Q: The target is D,D-heptose 1,7-bisphosphate phosphatase from Alicyclobacillus, with this sequence: MKPGVFLDRDGVINDHRHYINGPDDFYLFPQAPKAIAALNQANLFVGVVTNQGGVGLGYLSQLSLQAIHEKMTTLLAEEGAYLDDIMYCPHAPKEGCDCRKPKPGMIELLAKRHELDLARSYMVGDRDVDILAGQAAGCKTIFVGGGTLPSRVVPNAHVADIAAAVDWILRDAGQTQLS

The starting design is a 65-residue minibinder: SKAERIFEIYQELHRERLRAFREFLQENPLSDGSEGKAARRRARLKLMREAKARLRELSAEVLAQ

Predicted structure:
Amino acid sequence: MKPGVFLDRDGVINDHRHYINGPDDFYLFPQAPKAIAALNQANLFVGVVTNQGGVGLGYLSQLSLQAIHEKMTTLLAEEGAYLDDIMYCPHAPKEGCDCRKPKPGMIELLAKRHELDLARSYMVGDRDVDILAGQAAGCKTIFVGGGTLPSRVVPNAHVADIAAAVDWILRDAGQTQLS
Amino acid sequence: SKAERIFEIYQELHRERLRAFREFLQENPLSDGSEGKAARRRARLKLMREAKARLRELSAEVLAQ
């Protein structure tokens, strides 16, 4: 089984200062394609795991969400980067599903589908639910951005953005290989 | 429902397209220059056309049931 990198979408890959209701609202962070390409070149699985409760609440159709994800993969591909898979939770926050972060369901599903070693894998996110989902799945966790975490939520690293997170991951994975 | 099944087929084909593009990049190391960007765009568009044709075919089968 091989290691994987699980990425939150909003606030990690794309700017999330406004609601994203369609592809016209979706913009990659400029550093995201190069960061993801570096993971690709290191032969790490790269998957997106994203809560999209707006679908369950009726704010966003599944067709609009798919159009957003088509734009995401298109923009990455233009810069030579790719995602290996995308998993989203469409359920409203109070619906009681098994997949919505902080539950590890999306990460565990991708790990089963792609035969990933979760103990050697990483979860990158900008919210406490991302760190909690990663920890519940047995991943190392990287918190990005300027937000704060509850004191009980202790990630393996806190860095500025996806580019810094990828640098940390490649260093950590290289240290394991060298040691 | 039939609509739900068609959407699931669409998602599966998208996942297959991601895998095929990864394989293309691994088999064809391309430069960051304009020729490499053009080759990546051509491969992506070809895969999209193939997936759309397959979706039409599979959707017709679902609707005929």
């Amino acid at each position: 089984m091989k290691p994987g990198v699980f990425l939150d979408r909003d606030g990690v890959i794309n700017d999330h200062r406004h609601y994203i209701n369609g592809p016209d609202d979706f913009y990659l962070f400029p550093q995201a394609p190069k960061a993801i390409a570096a993971l690709n070149q290191a032969n790490l699985f790269v998957g997106v795991v994203t809560n999209q409760g707006g679908v369950g609440l009726g704010y966003l159709s599944q067709l609009s969400l798919q159009a957003i994800h088509e734009k995401m993969t298109t923009l990455l591909a233009e810069e030579g980067a790719y995602l290996d898979d995308i998993m989203y939770c469409p359920h409203a926050p109070k619906e009681g599903c098994d997949c919505r972060k902080p539950k590890p369901g999306m990460i565990e599903l991708l790990a089963k589908r792609h035969e990933l070693d979760l103990a050697r894998s990483y979860m990158v996110g900008d919210r406490d639910v991302d760190i909690l989902a990663g920890q519940a799945a047995g991943c190392k966790t990287i918190f990005v951005g300027g937000g704060t975490l509850p004191s009980r939520v202790v990630p393996n690293a806190h860095v500025a953005d996806i580019a810094a997170a990828v640098d940390w991951i490649l260093r950590d994975a290289g240290q394991t290989q060298l040691s | 429902s039939k609509a739900e099944r068609i959407f699931e087929i669409y998602q599966e084909l998208h996942r297959e397209r991601l895998r095929a593009f990864r394989e293309f990049l691994q088999e064809n190391p391309l430069s960051d220059g304009s020729e490499g960007k053009a080759a990546r765009r051509r491969a992506r568009l070809k895969l999209m056309r193939e997936a759309k044709a397959r979706l039409r075919e599979l959707s017709a089968e679902v609707l005929a049931q």

Where does it sit?

A: Its two helices lie against a target helix carrying Gln66, Glu70 and Thr73, the loop from Gly80 to Asp84, and the following strand. All structures and outcomes here come from a model's predictions for each variant, not from measurements.

Q: For the first step, is the binder variant p.Leu18His predicted to bind better or worse?

A: Leu18, on the first helix, rests against the target's Thr73. Predicted binding drops. The model cannot place the variant reliably, but a rigid, polar ring may fit poorly here.

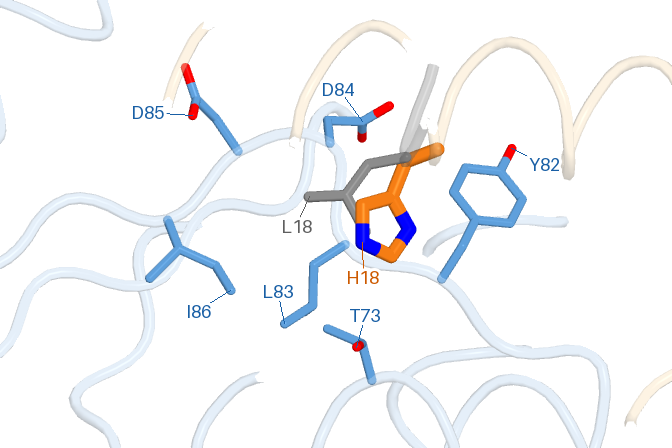
The change p.Leu18His, with the old side chain gray, the new one orange, and target residues, including Thr73 and Leu83, blue. In every panel, a dashed line is a polar contact in that particular model; the text follows the consensus of the predictions, so the two can differ.

Q: Is p.Arg22Lys an improvement on the start?

A: Arg22, on the first helix, touches the target's Tyr82 and forms a salt bridge with its Asp84. This is a predicted improvement, and it carries forward. Lysine keeps both contacts, while the binder's Arg44 gains packing against the target's Thr73 and Ala77. The shorter side chain may let this design settle differently.

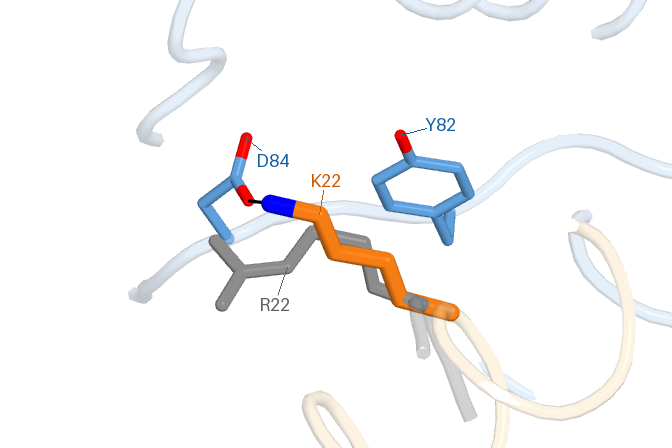
The change p.Arg22Lys beside the target's Tyr82 and Asp84.

Q: Is modelled binding impaired by p.Leu18Ser?

A: This replaces the leucine touching the target's Thr73. Yes, predicted binding is impaired. No dependable pose emerges; serine may be too short to reach the target.

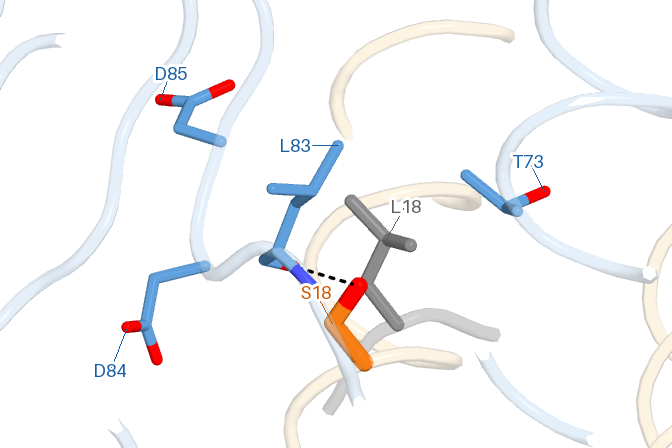
The change p.Leu18Ser near the target's Thr73 and Leu83.

Q: Is p.Arg15Lys expected to make a better or worse binder?

A: Arg15, on the first helix, lies near the target's Arg113, another positive charge. It is predicted to be a far worse binder, with no reliable placement. Lysine keeps the charge, and the contacts do not explain the loss.

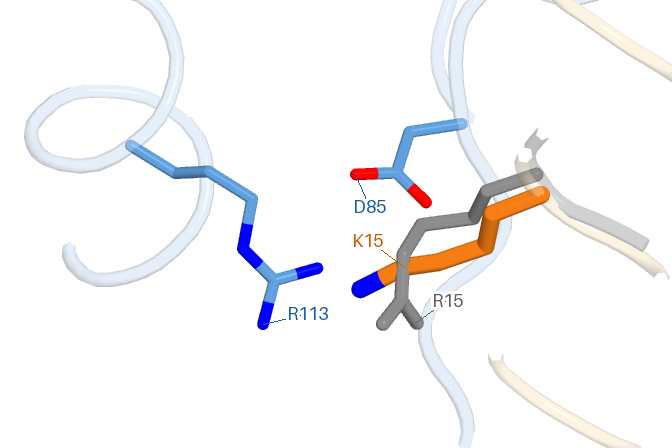
The change p.Arg15Lys with the target's Asp85 and Arg113.

Q: Is p.Gln11Val with p.Leu25His expected to strengthen binding?

A: On the first helix, Gln11 grazes the target's Gln66 and Tyr88, while Leu25 covers its Gly80 and Tyr82. No, the pair is predicted to weaken binding. The pose is uncertain. Histidine may suit that loop less than nonpolar leucine does, but either change could be responsible.

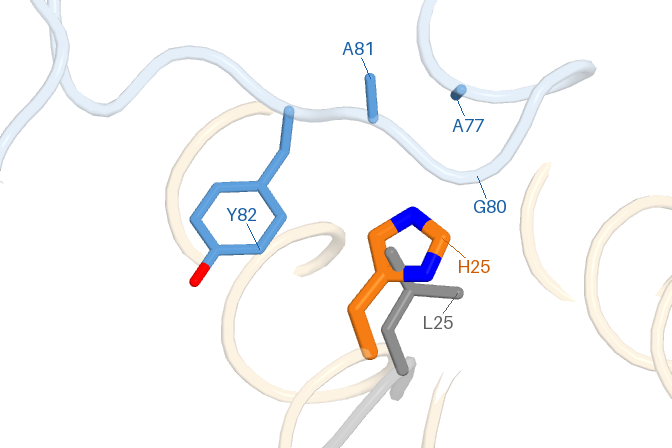
The change p.Leu25His near the target's Gly80 and Tyr82.

Q: Is the variant with p.Phe21Val and p.Leu25Glu expected to bind better or worse than the best design so far?

A: Phe21 lies on the target's Ala77, a helical turn from where Leu25 meets the loop. Predicted binding drops sharply, leaving no trustworthy pose. Shrinking one side chain and charging the other probably dismantles a shared hydrophobic patch.

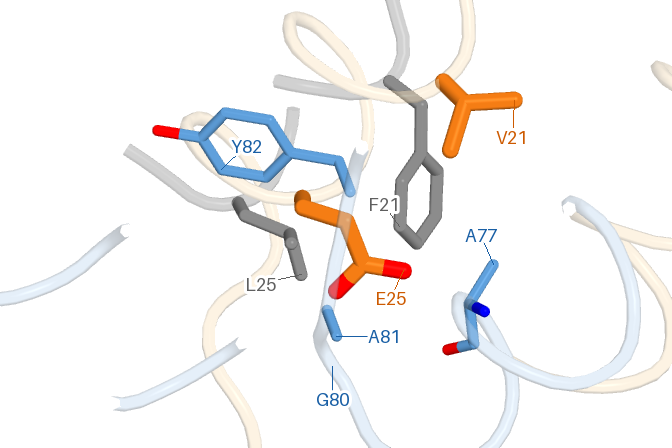
The changes p.Phe21Val and p.Leu25Glu by the target's Ala77, Gly80 and Tyr82.

Q: Would p.Lys37His be an improvement?

A: Lys37, on the second helix, forms a salt bridge with the target's Glu79. No, it is a large predicted setback. The model finds no convincing arrangement. Histidine is shorter and mostly neutral, so it probably cannot sustain that pairing.

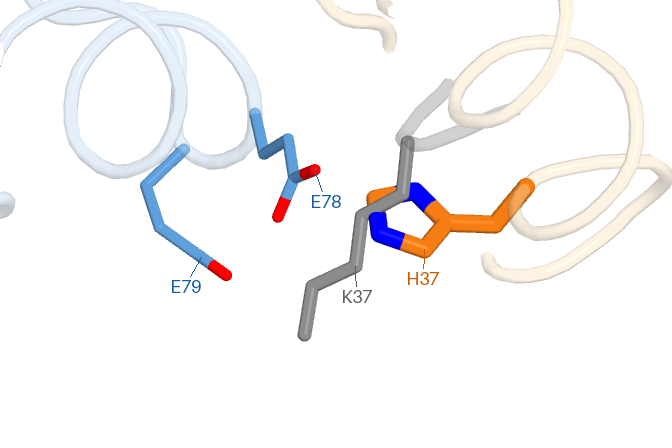
The change p.Lys37His beside the target's Glu78 and Glu79.

Q: Do p.Leu18Phe and p.Arg40Lys together impair modelled binding?

A: Leu18 meets the target's Thr73. Arg40, on the second helix, touches the target's Gly80 and hydrogen-bonds to its Glu78 backbone. Yes, predicted binding is severely impaired, and the new contacts are unclear. Phenylalanine may crowd the site, or lysine may miss the backbone; the effects cannot be separated.

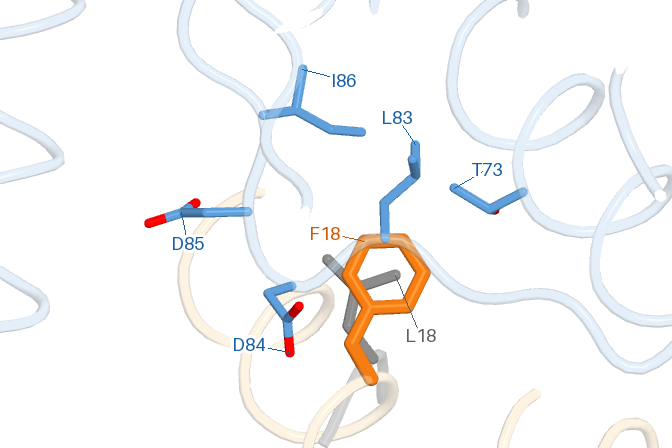
The change p.Leu18Phe near the target's Thr73, Leu83 and Ile86.

Q: Is p.Arg44Tyr expected to strengthen binding?

A: Arg44, on the second helix, forms a salt bridge with the target's Glu70, hydrogen-bonds to its Thr73 and Thr74, and leans on Thr73 and Ala77. Yes, predicted binding is much stronger, and the change is kept.

Tyrosine retains the hydrogen bond to Thr73 and lies against both threonines and Ala77. The binder's Lys37, Arg41 and Met48 gain packing against the target's Glu79, Thr74 and Glu70, respectively. A broad ring probably covers the small target side chains well enough to outweigh the loss of Glu70's polar links to binder positions 10, 17 and 44.

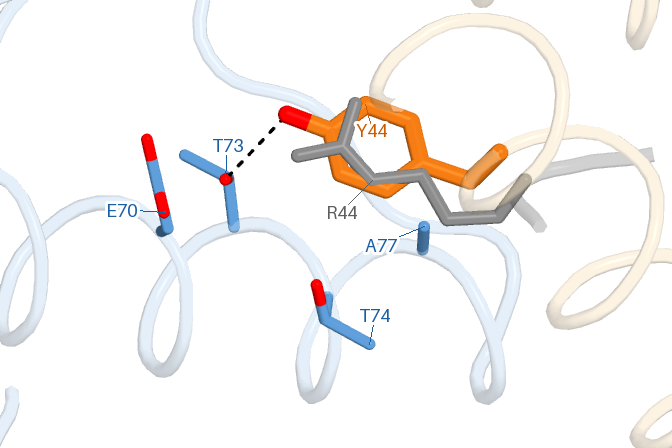
The change p.Arg44Tyr with the target's Glu70, Thr73, Thr74 and Ala77.

Q: Are p.Tyr10Arg and p.Leu18Gln predicted to make a better or worse binder?

A: Tyr10, on the first helix, rests on the target's Gln66, and Leu18 on its Thr73. Neither: predicted binding stays comparable, and the pair is not kept. Arg10 hydrogen-bonds to Gln66, and Gln18 to the target's Leu83 backbone. The binder's Arg15 gains a salt bridge to the target's Asp85, while Lys22 loses its bridge to Asp84. These exchanges may cancel out.

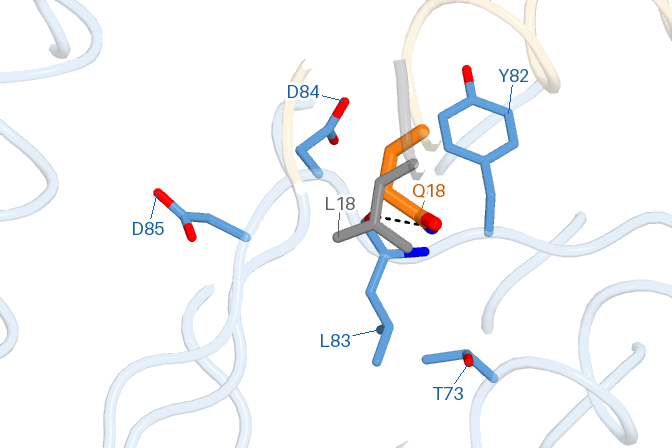
The change p.Leu18Gln beside the target's Thr73 and Leu83.

Q: Is the variant with p.Arg17Lys and p.Arg41Pro expected to bind better or worse?

A: Arg17, on the first helix, only brushes the target's Glu70. Arg41, on the second, contacts the target's Thr74 and forms a salt bridge with its Glu78. Predicted binding is far worse, with no reliable pose. Proline removes the charge and tends to disrupt helices, making it a plausible cause, though it is not tested alone.

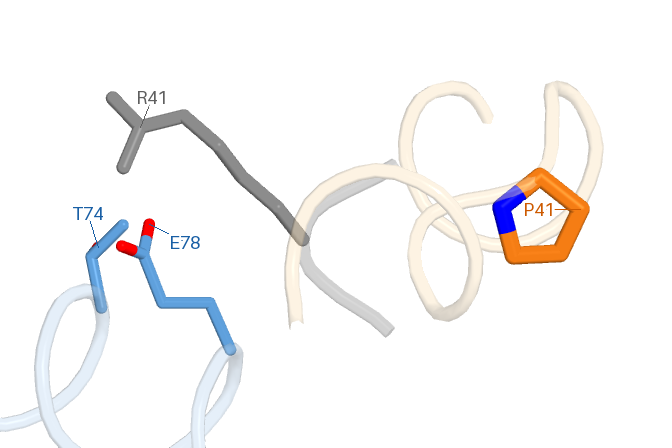
The change p.Arg41Pro, overlaid on the earlier design's pose, with the target's Thr74 and Glu78.

Q: Is p.His14Phe with p.Leu18Gln an improvement on the best design so far?

A: His14, on the first helix, just reaches the target's Ile86, and Leu18 still touches its Thr73. Yes, an improvement is predicted, and both changes carry forward. Phe14 nestles against the target's Thr73, Asp85 and Ile86. Gln18 again hydrogen-bonds to the Leu83 backbone, and Lys22 again loses its salt bridge. The ring may take over packing against Thr73 while the flexible amide reaches the loop, but neither change is isolated.

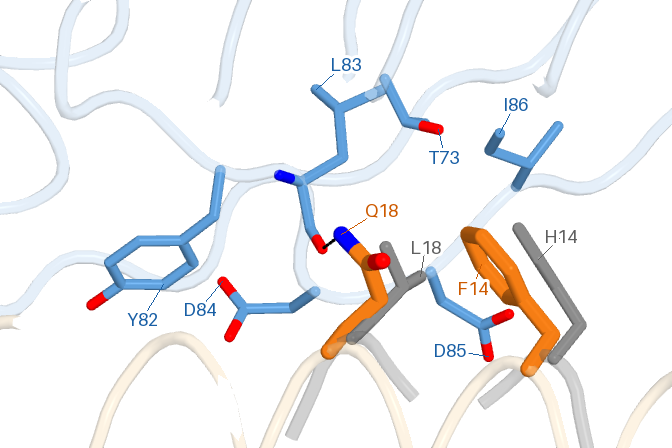
The changes p.His14Phe and p.Leu18Gln with the target's Thr73, Leu83, Asp85 and Ile86.

Q: Is modelled binding impaired by p.Lys22Arg?

A: Lys22 now contacts only the target's Tyr82. No, predicted binding is preserved, and lysine stays. Arginine makes the same contact, suggesting that lysine's earlier advantage depends on its surroundings.

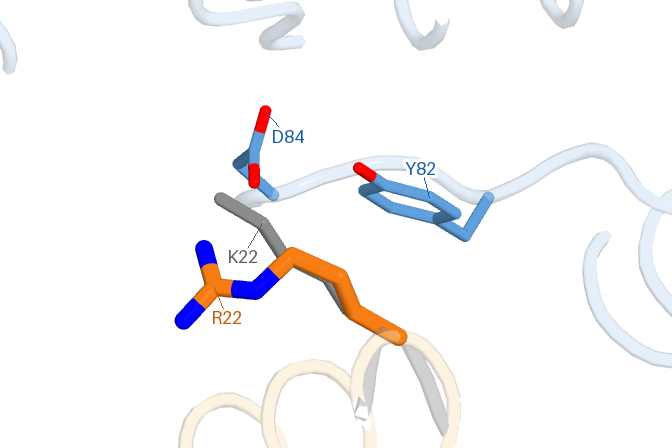
The change p.Lys22Arg near the target's Tyr82 and Asp84.

Q: Are p.Leu25Phe and p.Lys37Gln expected to give a better or worse binder?

A: Leu25 covers the target's Gly80 and Tyr82, and Lys37 pairs with its Glu79. The model predicts a worse binder. Phe25 touches only Gly80, although the binder's Phe21 picks up Tyr82. Gln37 makes a hydrogen bond in place of the salt bridge. Altered loop packing, the lost charge or both could account for the drop.

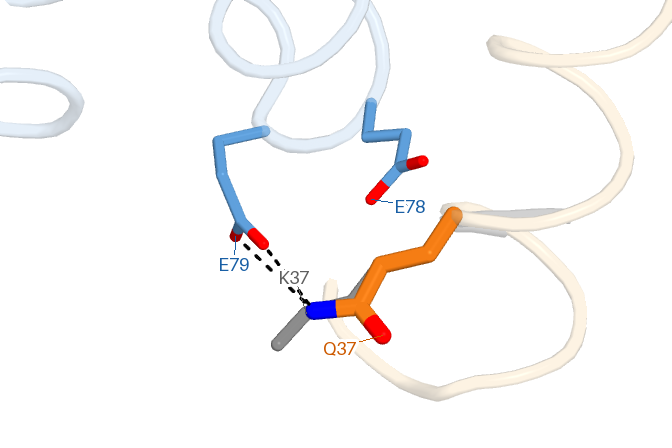
The change p.Lys37Gln beside the target's Glu78 and Glu79.

Q: Is p.Lys52Arg expected to strengthen binding?

A: Lys52, on the second helix, forms a salt bridge with the target's Glu70. No, the change is predicted to be neutral, so lysine stays. Arginine keeps the bridge, and either positive side chain seems adequate.

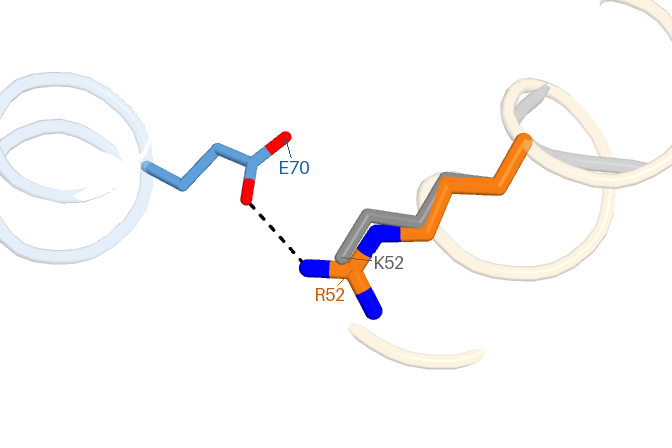
The change p.Lys52Arg with the target's Glu70.

Q: Which design comes out best overall?

A: The one carrying p.His14Phe, p.Leu18Gln, p.Arg22Lys and p.Arg44Tyr. It has a confidently modelled interface and is predicted to bind far better than the start.

Its sequence is: SKAERIFEIYQELFRERQRAFKEFLQENPLSDGSEGKAARRRAYLKLMREAKARLRELSAEVLAQ

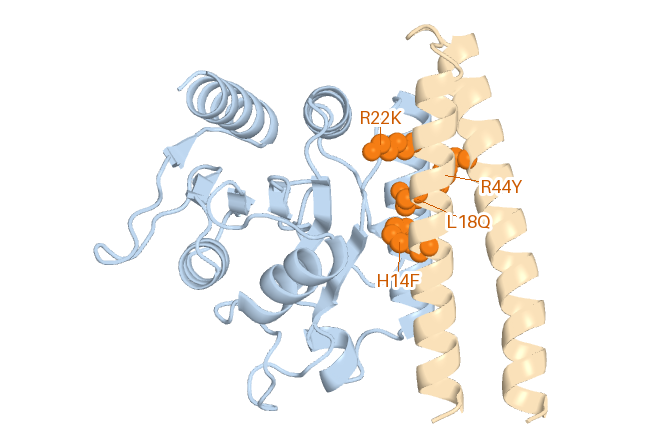
The whole final complex, with the target pale blue, the binder pale orange, and side chains that differ from the start as orange spheres.

Q: What does this target want from a binder?

A: The predictions favor aromatic packing around the target's Thr73: tyrosine at binder position 44, and phenylalanine at 14 together with glutamine at 18, which reaches the loop backbone. They favor keeping the binder's hydrophobic Phe21 and Leu25 over the target's Ala77, Gly80 and Tyr82. The binder's positive Lys37, Arg41 and Lys52 complement the target's Glu79, Glu78 and Glu70, with Arg40 holding the target backbone. Lysine or arginine serves at binder positions 22 and 52 in this design, but 15 prefers arginine.

They disfavor histidine or serine at 18 and histidine at 37. Less certainly, because the changes come in pairs, they also argue against shrinking Phe21, replacing Leu25, or putting phenylalanine at 18, lysine at 40 or proline at 41.